Substitutions in an antibody Fv against UPF0235 protein CRD36_13150

The target is UPF0235 protein CRD36_13150 from Alphaproteobacteria: MPLTPQEKGVRLAIRLTPKASKNGFGAVEQTADGGAQVKAYVTTVPEDGKANKSLIKLLSKALKIPASQISVASGQTNRNKQILFDGAPDELMRRLGHWIEDLTP

The starting Fv, with heavy (H:) and light (L:) chains each numbered sequentially: VH: QVQLLESGGGLVQPGRSLRLSCAASGFTISKRTMHWVRQPPGKGLEWVSGSGAYPGLTVYADSVKGRFTISRDSAKNSLHLQMNSLRVEDTALYYCAKLHRRRDGFFRSKPTSGIWGQGTMVTVSS VL: AIRMTQSPSSLSASVGDRVTITCRASQSIYDDLNWYQQKPGKAPNLLIYAADNLESGVPSRFSGSGSGTDFTLTISSLQPEDFATYYCQQEYYYPATFGGGTKVEIK

Here is the predicted structure of the unmutated complex.
């Protein structure tokens, strides 16, 4: 499960690939530590936080959550990122969880 | 090919319990959100409960919280609704459904079609 | 829960008429709005998904519009087989709530 409930939101584990041919999301992958993460792809370069800004825009559009409620909580310079969604944890867990189901084959 | 078939409806007295079943064929429910939707005779549709692939994705309508329990049996590929402390207001045709879902992803661009069963009737009356 | 207010609750119209049904959400649901048709004794059938996308096999006389809180289902030229009850349904947040329905009767 790539989602973790927090006191004031939800964290989403992402592996970001910059300079991709198209923007989008891939499958959920298992990590070596037994966790999971969603693969994300942006066309932007990884310089000066540009890929992170593109990722936030992509997530905002896909999940229909205002970009102001979405931030990179860890991994600003790492492809493996923790994304924080601010809001009600139960509602966010359900919305993000259903979105992740749609990514699973 | 793809089908949902509900069973377990009937006539029961208020305060009693009933267990509904929904057999799925042609797809695997373990990876999808499944729903119960009810319709009182001559009335509109009311969403009752949903069960997602992950434990945190179970949701109930306020009118049934604490009385109804949705569950799934992966081995039988079936959805269930345990209905306790039944009330006259719970009288309805109960549908099992996989609702339509939009998909948004680089590698998945088409929506998943929804499927409804034909329903099982629950009548709560003294 | 997101409340869905559907209007009118019923209407009568002649074959060939343009029919408009509205649905209002208690908060923005973006375009996460579906329209269903239900004929007596049958399960609901999806007509429109994501506010304005026609489901496969649905006649082109059906169309949907709107975003945010206000949505419209239009039947451009009513046919006898369109006698049914129509429901809007949001899928932005669970519980996935339905509108109260609009019964369409053919004169």

All structures and effects on binding described here come from computation rather than experiment.

1. H:Y54N + L:Y30F + L:D32E is predicted to weaken binding greatly. In the starting design, H:Tyr54 rests against target Met1, Ile100 and Glu101 (target residues carry no prefix). L:Tyr30 lies against Lys64, and L:Asp32 forms salt bridges with Lys64 and Arg95. The variant cannot be placed reliably, so its contacts are unknown. The starting design remains the reference, the best design so far.

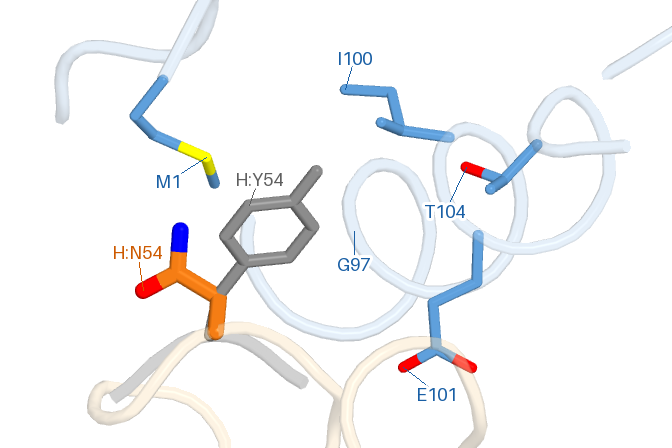
H:Y54N near Met1, Ile100 and Glu101, with the old side chain gray, the new one orange and target residues blue. The close-ups each come from a single predicted structure, whose polar contacts are dashed; the text follows the consensus of the predictions, so the two can differ.

2. With H:Y54F + H:G105N + L:Y92N, predicted affinity is lower. H:Gly105 only grazes the target, whereas L:Tyr92 packs against Arg95 and hydrogen-bonds to the Lys64 backbone. Losing that ring may matter, but the new binding mode is too uncertain to tell.

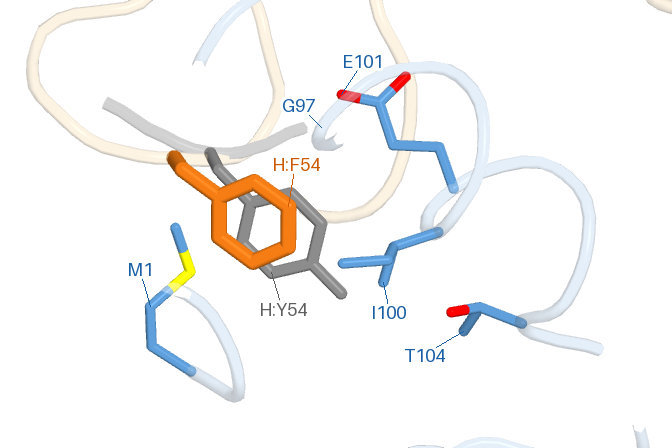
H:Y54F near Met1, Ile100 and Glu101.

3. H:F107Y + L:E91D is predicted to be tolerated, with no clear gain. H:Phe107 contacts Gly26 and Tyr41; tyrosine keeps Tyr41, lies along Lys22, Gly24 and Phe25, and hydrogen-bonds to Ser21 and the Phe25 backbone. Either acid at L:91 scarcely reaches the target. H:Thr33 loses its hold on His98, perhaps offsetting the gains, and the reference stands.

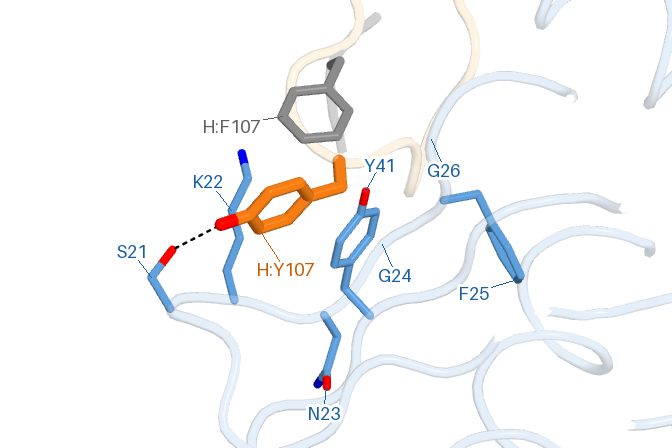
H:F107Y beside Ser21, Lys22, Phe25 and Tyr41.

4. H:D104Y + H:F107I + L:Y93F leaves predicted affinity about the same. H:Tyr104 gains packing against Ala62, while H:Ile107 gives up Gly26 and Tyr41, and L:Phe93 draws away from Glu91 and Arg95. These changes may cancel, and none is kept.

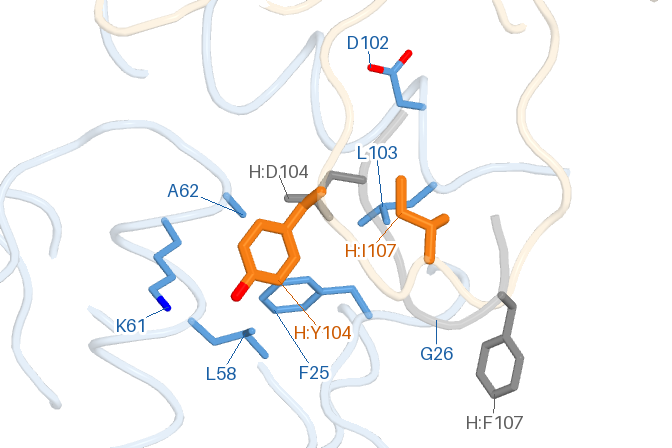
H:D104Y + H:F107I near Phe25, Ala62 and Asp102.

5. H:R101S + L:Y30F is predicted to diminish binding. H:Arg101 forms a salt bridge with Asp102 and hydrogen-bonds to the His98 backbone. A short, neutral serine is unlikely to replace it, although no dependable model of the complex emerges and L:Y30F may contribute.

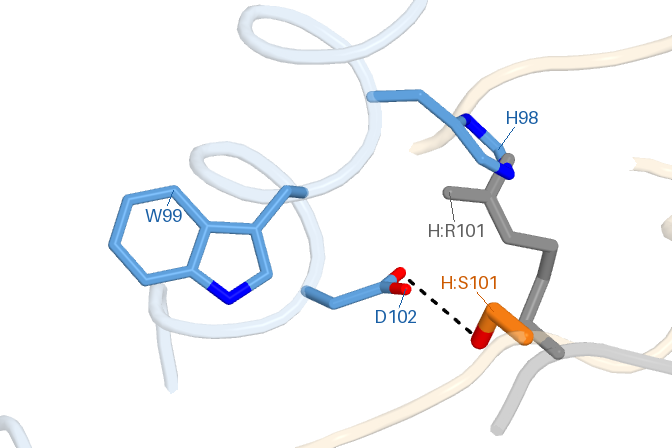
H:R101S beside His98, Trp99 and Asp102.

6. Predicted affinity is much lower for H:D104N + H:F106L + L:Y92F. In the reference, H:Phe106 lies along Lys22, Asn23 and Gly24 and pairs its backbone with Phe25. The variant removes this ring, the L:Tyr92 hydroxyl and the H:Asp104 charge together, and its uncertain placement leaves the cause open.

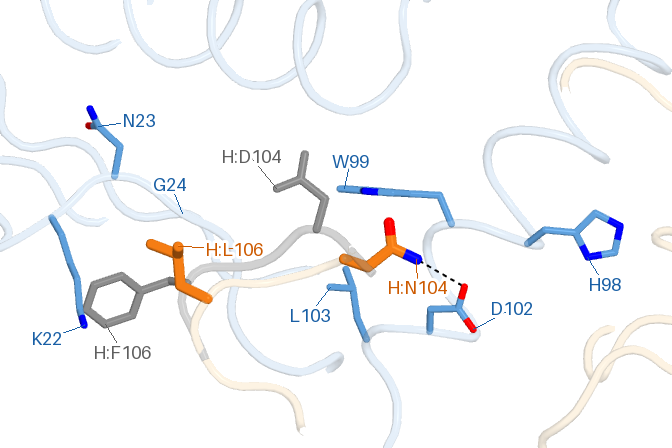
H:D104N + H:F106L near Lys22, Gly24, Trp99 and Asp102.

7. H:Y54N + H:D104R + L:E91D is predicted to strengthen binding and becomes the reference. The Fv shifts on the target, and H:Asn54 trades aromatic packing for hydrogen bonds to Glu101 and Thr104. H:Arg104 replaces a barely engaged acid and forms a salt bridge with Asp102. L:Asp91 hydrogen-bonds to His98, which H:Thr33 releases. Charge complementarity is a plausible benefit, but no substitution is isolated here; H:Y54N and L:E91D fare differently with their partners in steps 1 and 3.

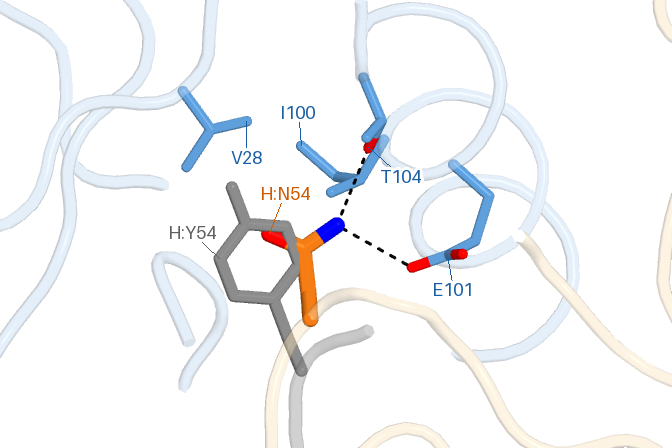
H:Y54N near Ile100, Glu101 and Thr104, with the old binder superposed on the new pose.

8. With H:L57F + L:Y30F + L:D32E, predicted affinity is higher, and all three are carried forward. H:Phe57 meets Met1, Gly97 and Glu101, as leucine does, and its broader ring may cover them better. L:Phe30 stays against Lys64 without tyrosine's hydrogen bond. The salt bridges from L:31 and L:32 to Lys64 disappear, but so does the close approach of H:Arg102 to that lysine, which may ease repulsion.

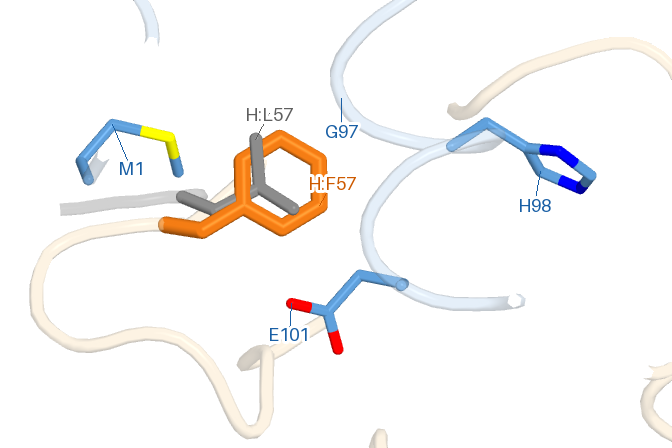
H:L57F beside Met1, Gly97 and Glu101.

9. L:F30P + L:Y93R is predicted to be severely damaging. It removes the rings that rest on Lys64 and Arg94, respectively. Proline may distort its loop, and arginine may be repelled by Arg94 and Arg95, but there is no trustworthy structure to confirm either idea.

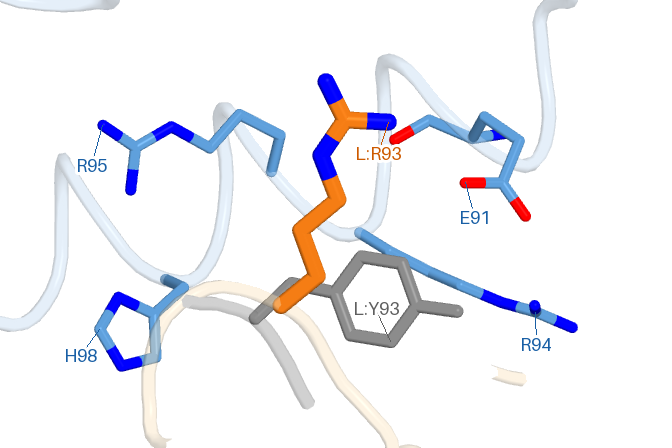
L:Y93R near Glu91, Arg94 and Arg95, with the variant superposed on the earlier pose.

10. H:G52R + H:P55L + H:F57N is predicted to diminish binding sharply. H:Arg52 adds a salt bridge with Glu101 and H:Leu55 settles against Met1, both from positions previously at the edge of contact. H:Asn57, however, only brushes Met1. The additions apparently fail to repay the lost aromatic packing.

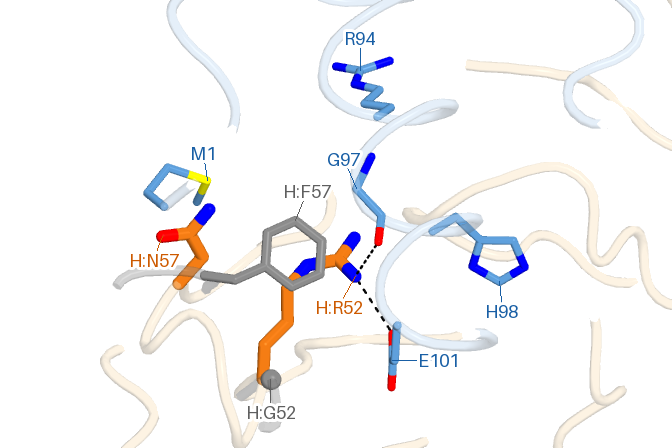
H:G52R + H:F57N near Met1, Gly97 and Glu101.

11. For H:G52N + H:F57G, predicted affinity is far lower. Glycine at H:57 leaves no side chain to cover Met1, Gly97 and Glu101, while asparagine adds bulk at H:52, near Glu101. Either could be costly, and the variant's orientation is unresolved.

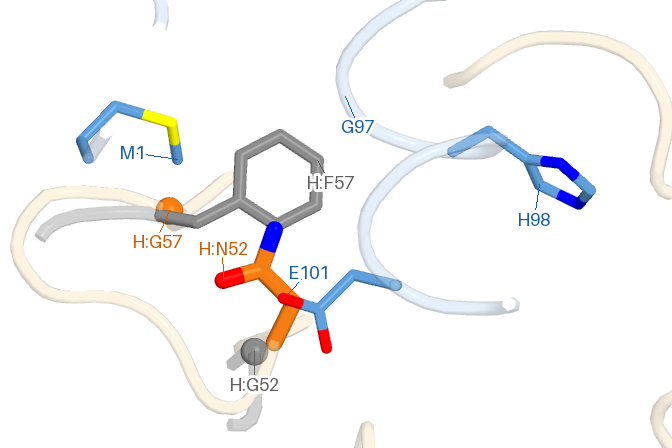
H:G52N + H:F57G near Met1, Gly97 and Glu101, with the variant superposed on the earlier pose.

12. H:K31V + H:P55A + H:F106Y is predicted to weaken binding. H:31 stays peripheral, and H:Ala55 gains contacts with Met1 and Glu101. H:Tyr106, however, loses Tyr41 and the backbone pairing with Phe25, H:Asn54 loses its side-chain bond to Glu101, and H:Phe57 leaves Met1. These losses may outweigh the new contacts.

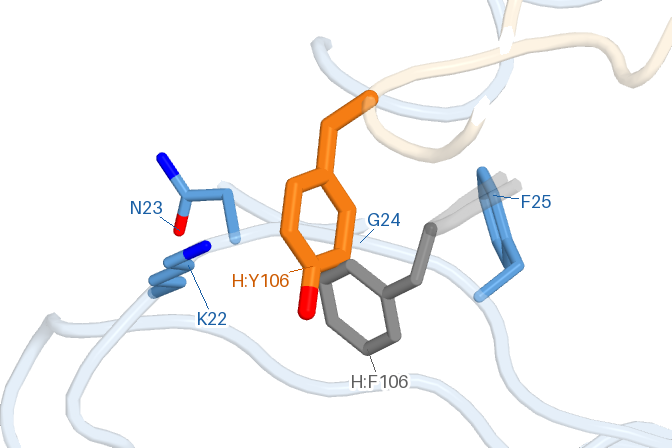
H:F106Y beside Lys22, Asn23, Gly24 and Phe25, with the old binder superposed on the new pose.

13. L:D91G + L:Y92V is predicted to be highly damaging. Glycine keeps the backbone hydrogen bond to His98 but cannot supply aspartate's side-chain bond. Valine loses both the packing and the backbone hydrogen bond that tyrosine makes with Arg95. Together they probably loosen this loop's grip on the target helix.

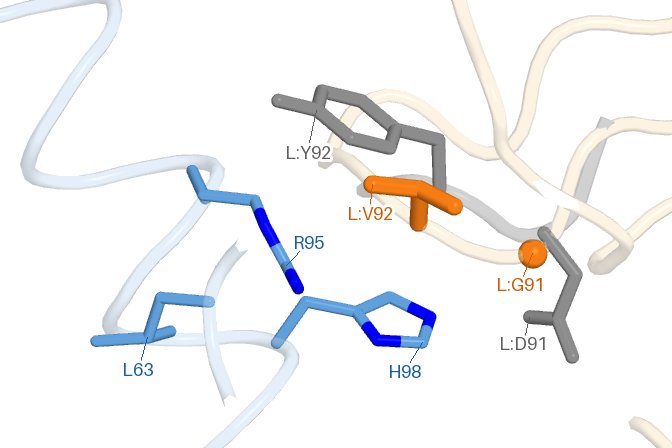
L:D91G + L:Y92V near Leu63, Arg95 and His98.

14. Predicted affinity is lower with H:F107G + L:D91S + L:Y92F. L:Phe92 preserves tyrosine's contacts with Arg95. The likelier costs lie with L:Ser91, which holds His98 only through its backbone, and H:Gly107, which gives up packing against Pro105.

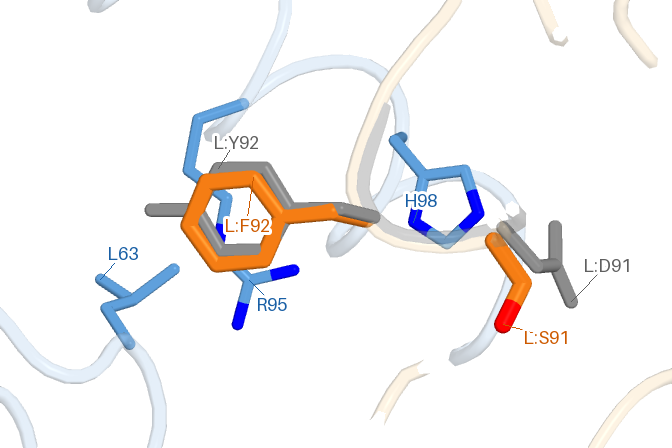
L:D91S + L:Y92F near Leu63, Arg95 and His98.

15. H:F57L + H:R104Y + H:F106I is predicted to weaken binding substantially. H:Leu57 keeps the same neighbors as phenylalanine. H:Tyr104 still touches Asp102 but loses the salt bridge and the Trp99 contact, while H:Ile106 keeps its backbone bond but no longer packs against Lys22 or Phe25. Lost charge pairing and reduced coverage could both contribute.

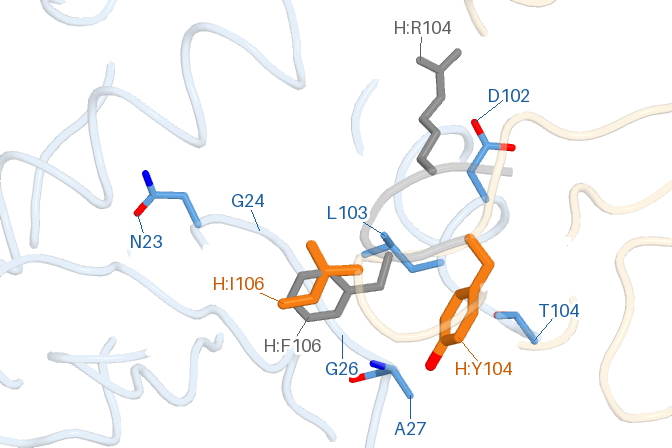
H:R104Y + H:F106I near Asn23, Gly24 and Asp102.

16. With H:N54K + L:D91L + L:P95D, predicted affinity is much lower. H:Lys54 loses asparagine's hydrogen bonds to Glu101, despite its complementary charge, and L:Leu91 has no polar side chain for His98. L:Asp95 adds a salt bridge to the packing that proline makes with Arg94, apparently too little to compensate.

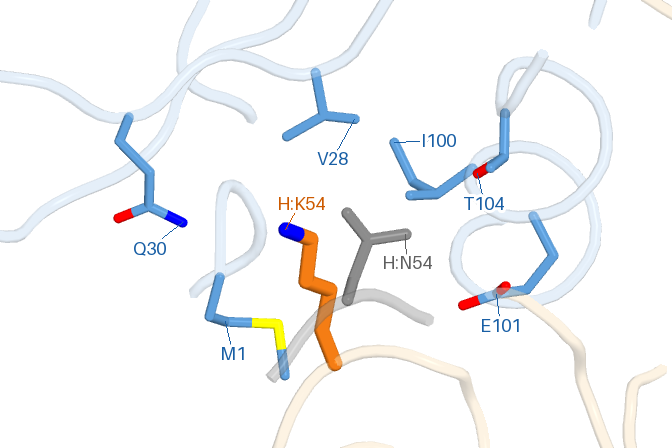
H:N54K near Met1, Glu101 and Thr104.

17. H:P55H + H:R102Y is predicted to diminish binding greatly. Neither position makes much contact before or after, so the effect may be indirect. H:Arg104 loses its packing and salt bridge with Asp102, suggesting a rearrangement of the loop it shares with H:102.

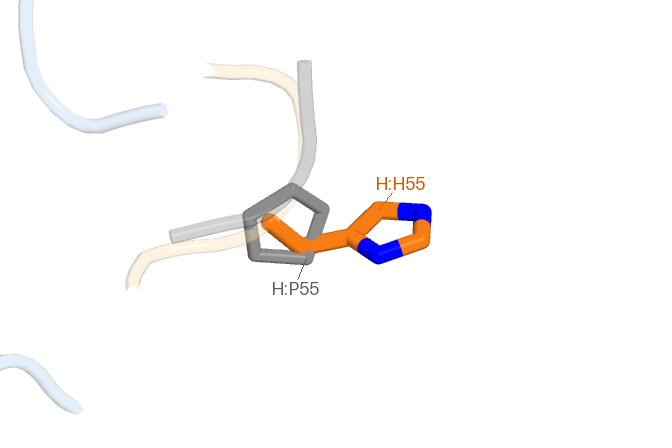
H:P55H, with no target residue close enough to be drawn.

18. H:T58I + L:Y92F is predicted to boost binding and becomes the reference. Neither residue at H:58 steadily contacts the target, and L:Phe92 holds Arg95 as tyrosine does, so direct contacts do not explain the gain. It may come from their neighbors: H:Asn54 now touches Met1 and hydrogen-bonds to Thr104, and L:Tyr93 regains Arg95.

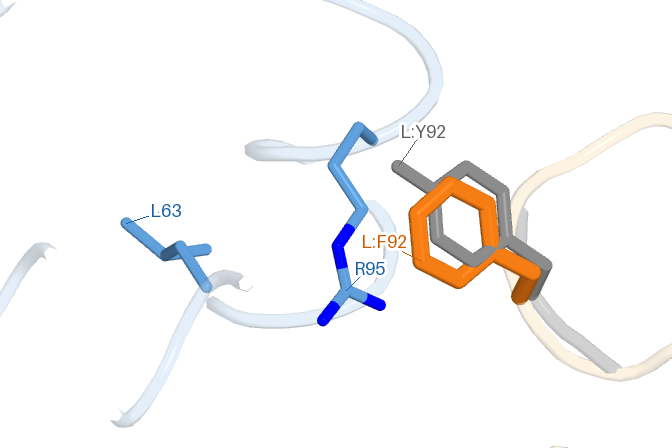
L:Y92F beside Leu63 and Arg95.

The best design, from step 18, carries H:Y54N + H:L57F + H:T58I + H:D104R + L:Y30F + L:D32E + L:E91D + L:Y92F. Its interface is confidently modelled, and its predicted affinity is far higher than that of the starting Fv.

Its sequence is: VH: QVQLLESGGGLVQPGRSLRLSCAASGFTISKRTMHWVRQPPGKGLEWVSGSGANPGFIVYADSVKGRFTISRDSAKNSLHLQMNSLRVEDTALYYCAKLHRRRRGFFRSKPTSGIWGQGTMVTVSS VL: AIRMTQSPSSLSASVGDRVTITCRASQSIFDELNWYQQKPGKAPNLLIYAADNLESGVPSRFSGSGSGTDFTLTISSLQPEDFATYYCQQDFYYPATFGGGTKVEIK

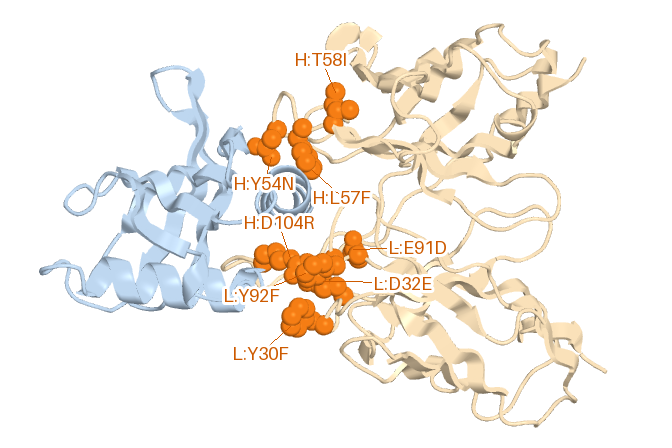
The final complex, with the target pale blue, the binder pale orange and side chains that differ from the start as orange spheres.

The predictions favor a binder that meets the target helix from Arg94 to Asp102 with well-placed polar groups: a short acid at L:91 for His98, asparagine at H:54 for Glu101 and Thr104, and arginines at H:101 and H:104 around Asp102. Around these they favor aromatic rings, with H:Phe57 over Met1 and Gly97, L:Phe92 and L:Tyr93 at Arg94 and Arg95, and L:Phe30 against Lys64. H:Phe106 holds a separate patch running from Lys22 to Phe25 and including Tyr41, whereas H:107 appears more permissive, at least in the starting design.

The predictions disfavor variants that shrink H:Phe57, replace H:Phe106, remove the ring at L:92 or the acid at L:91, or take arginine from H:101, H:102 or H:104. A new salt bridge does not rescue the variants that give up established packing or hydrogen bonds. Because every step combines substitutions, each of these single-position preferences remains an inference.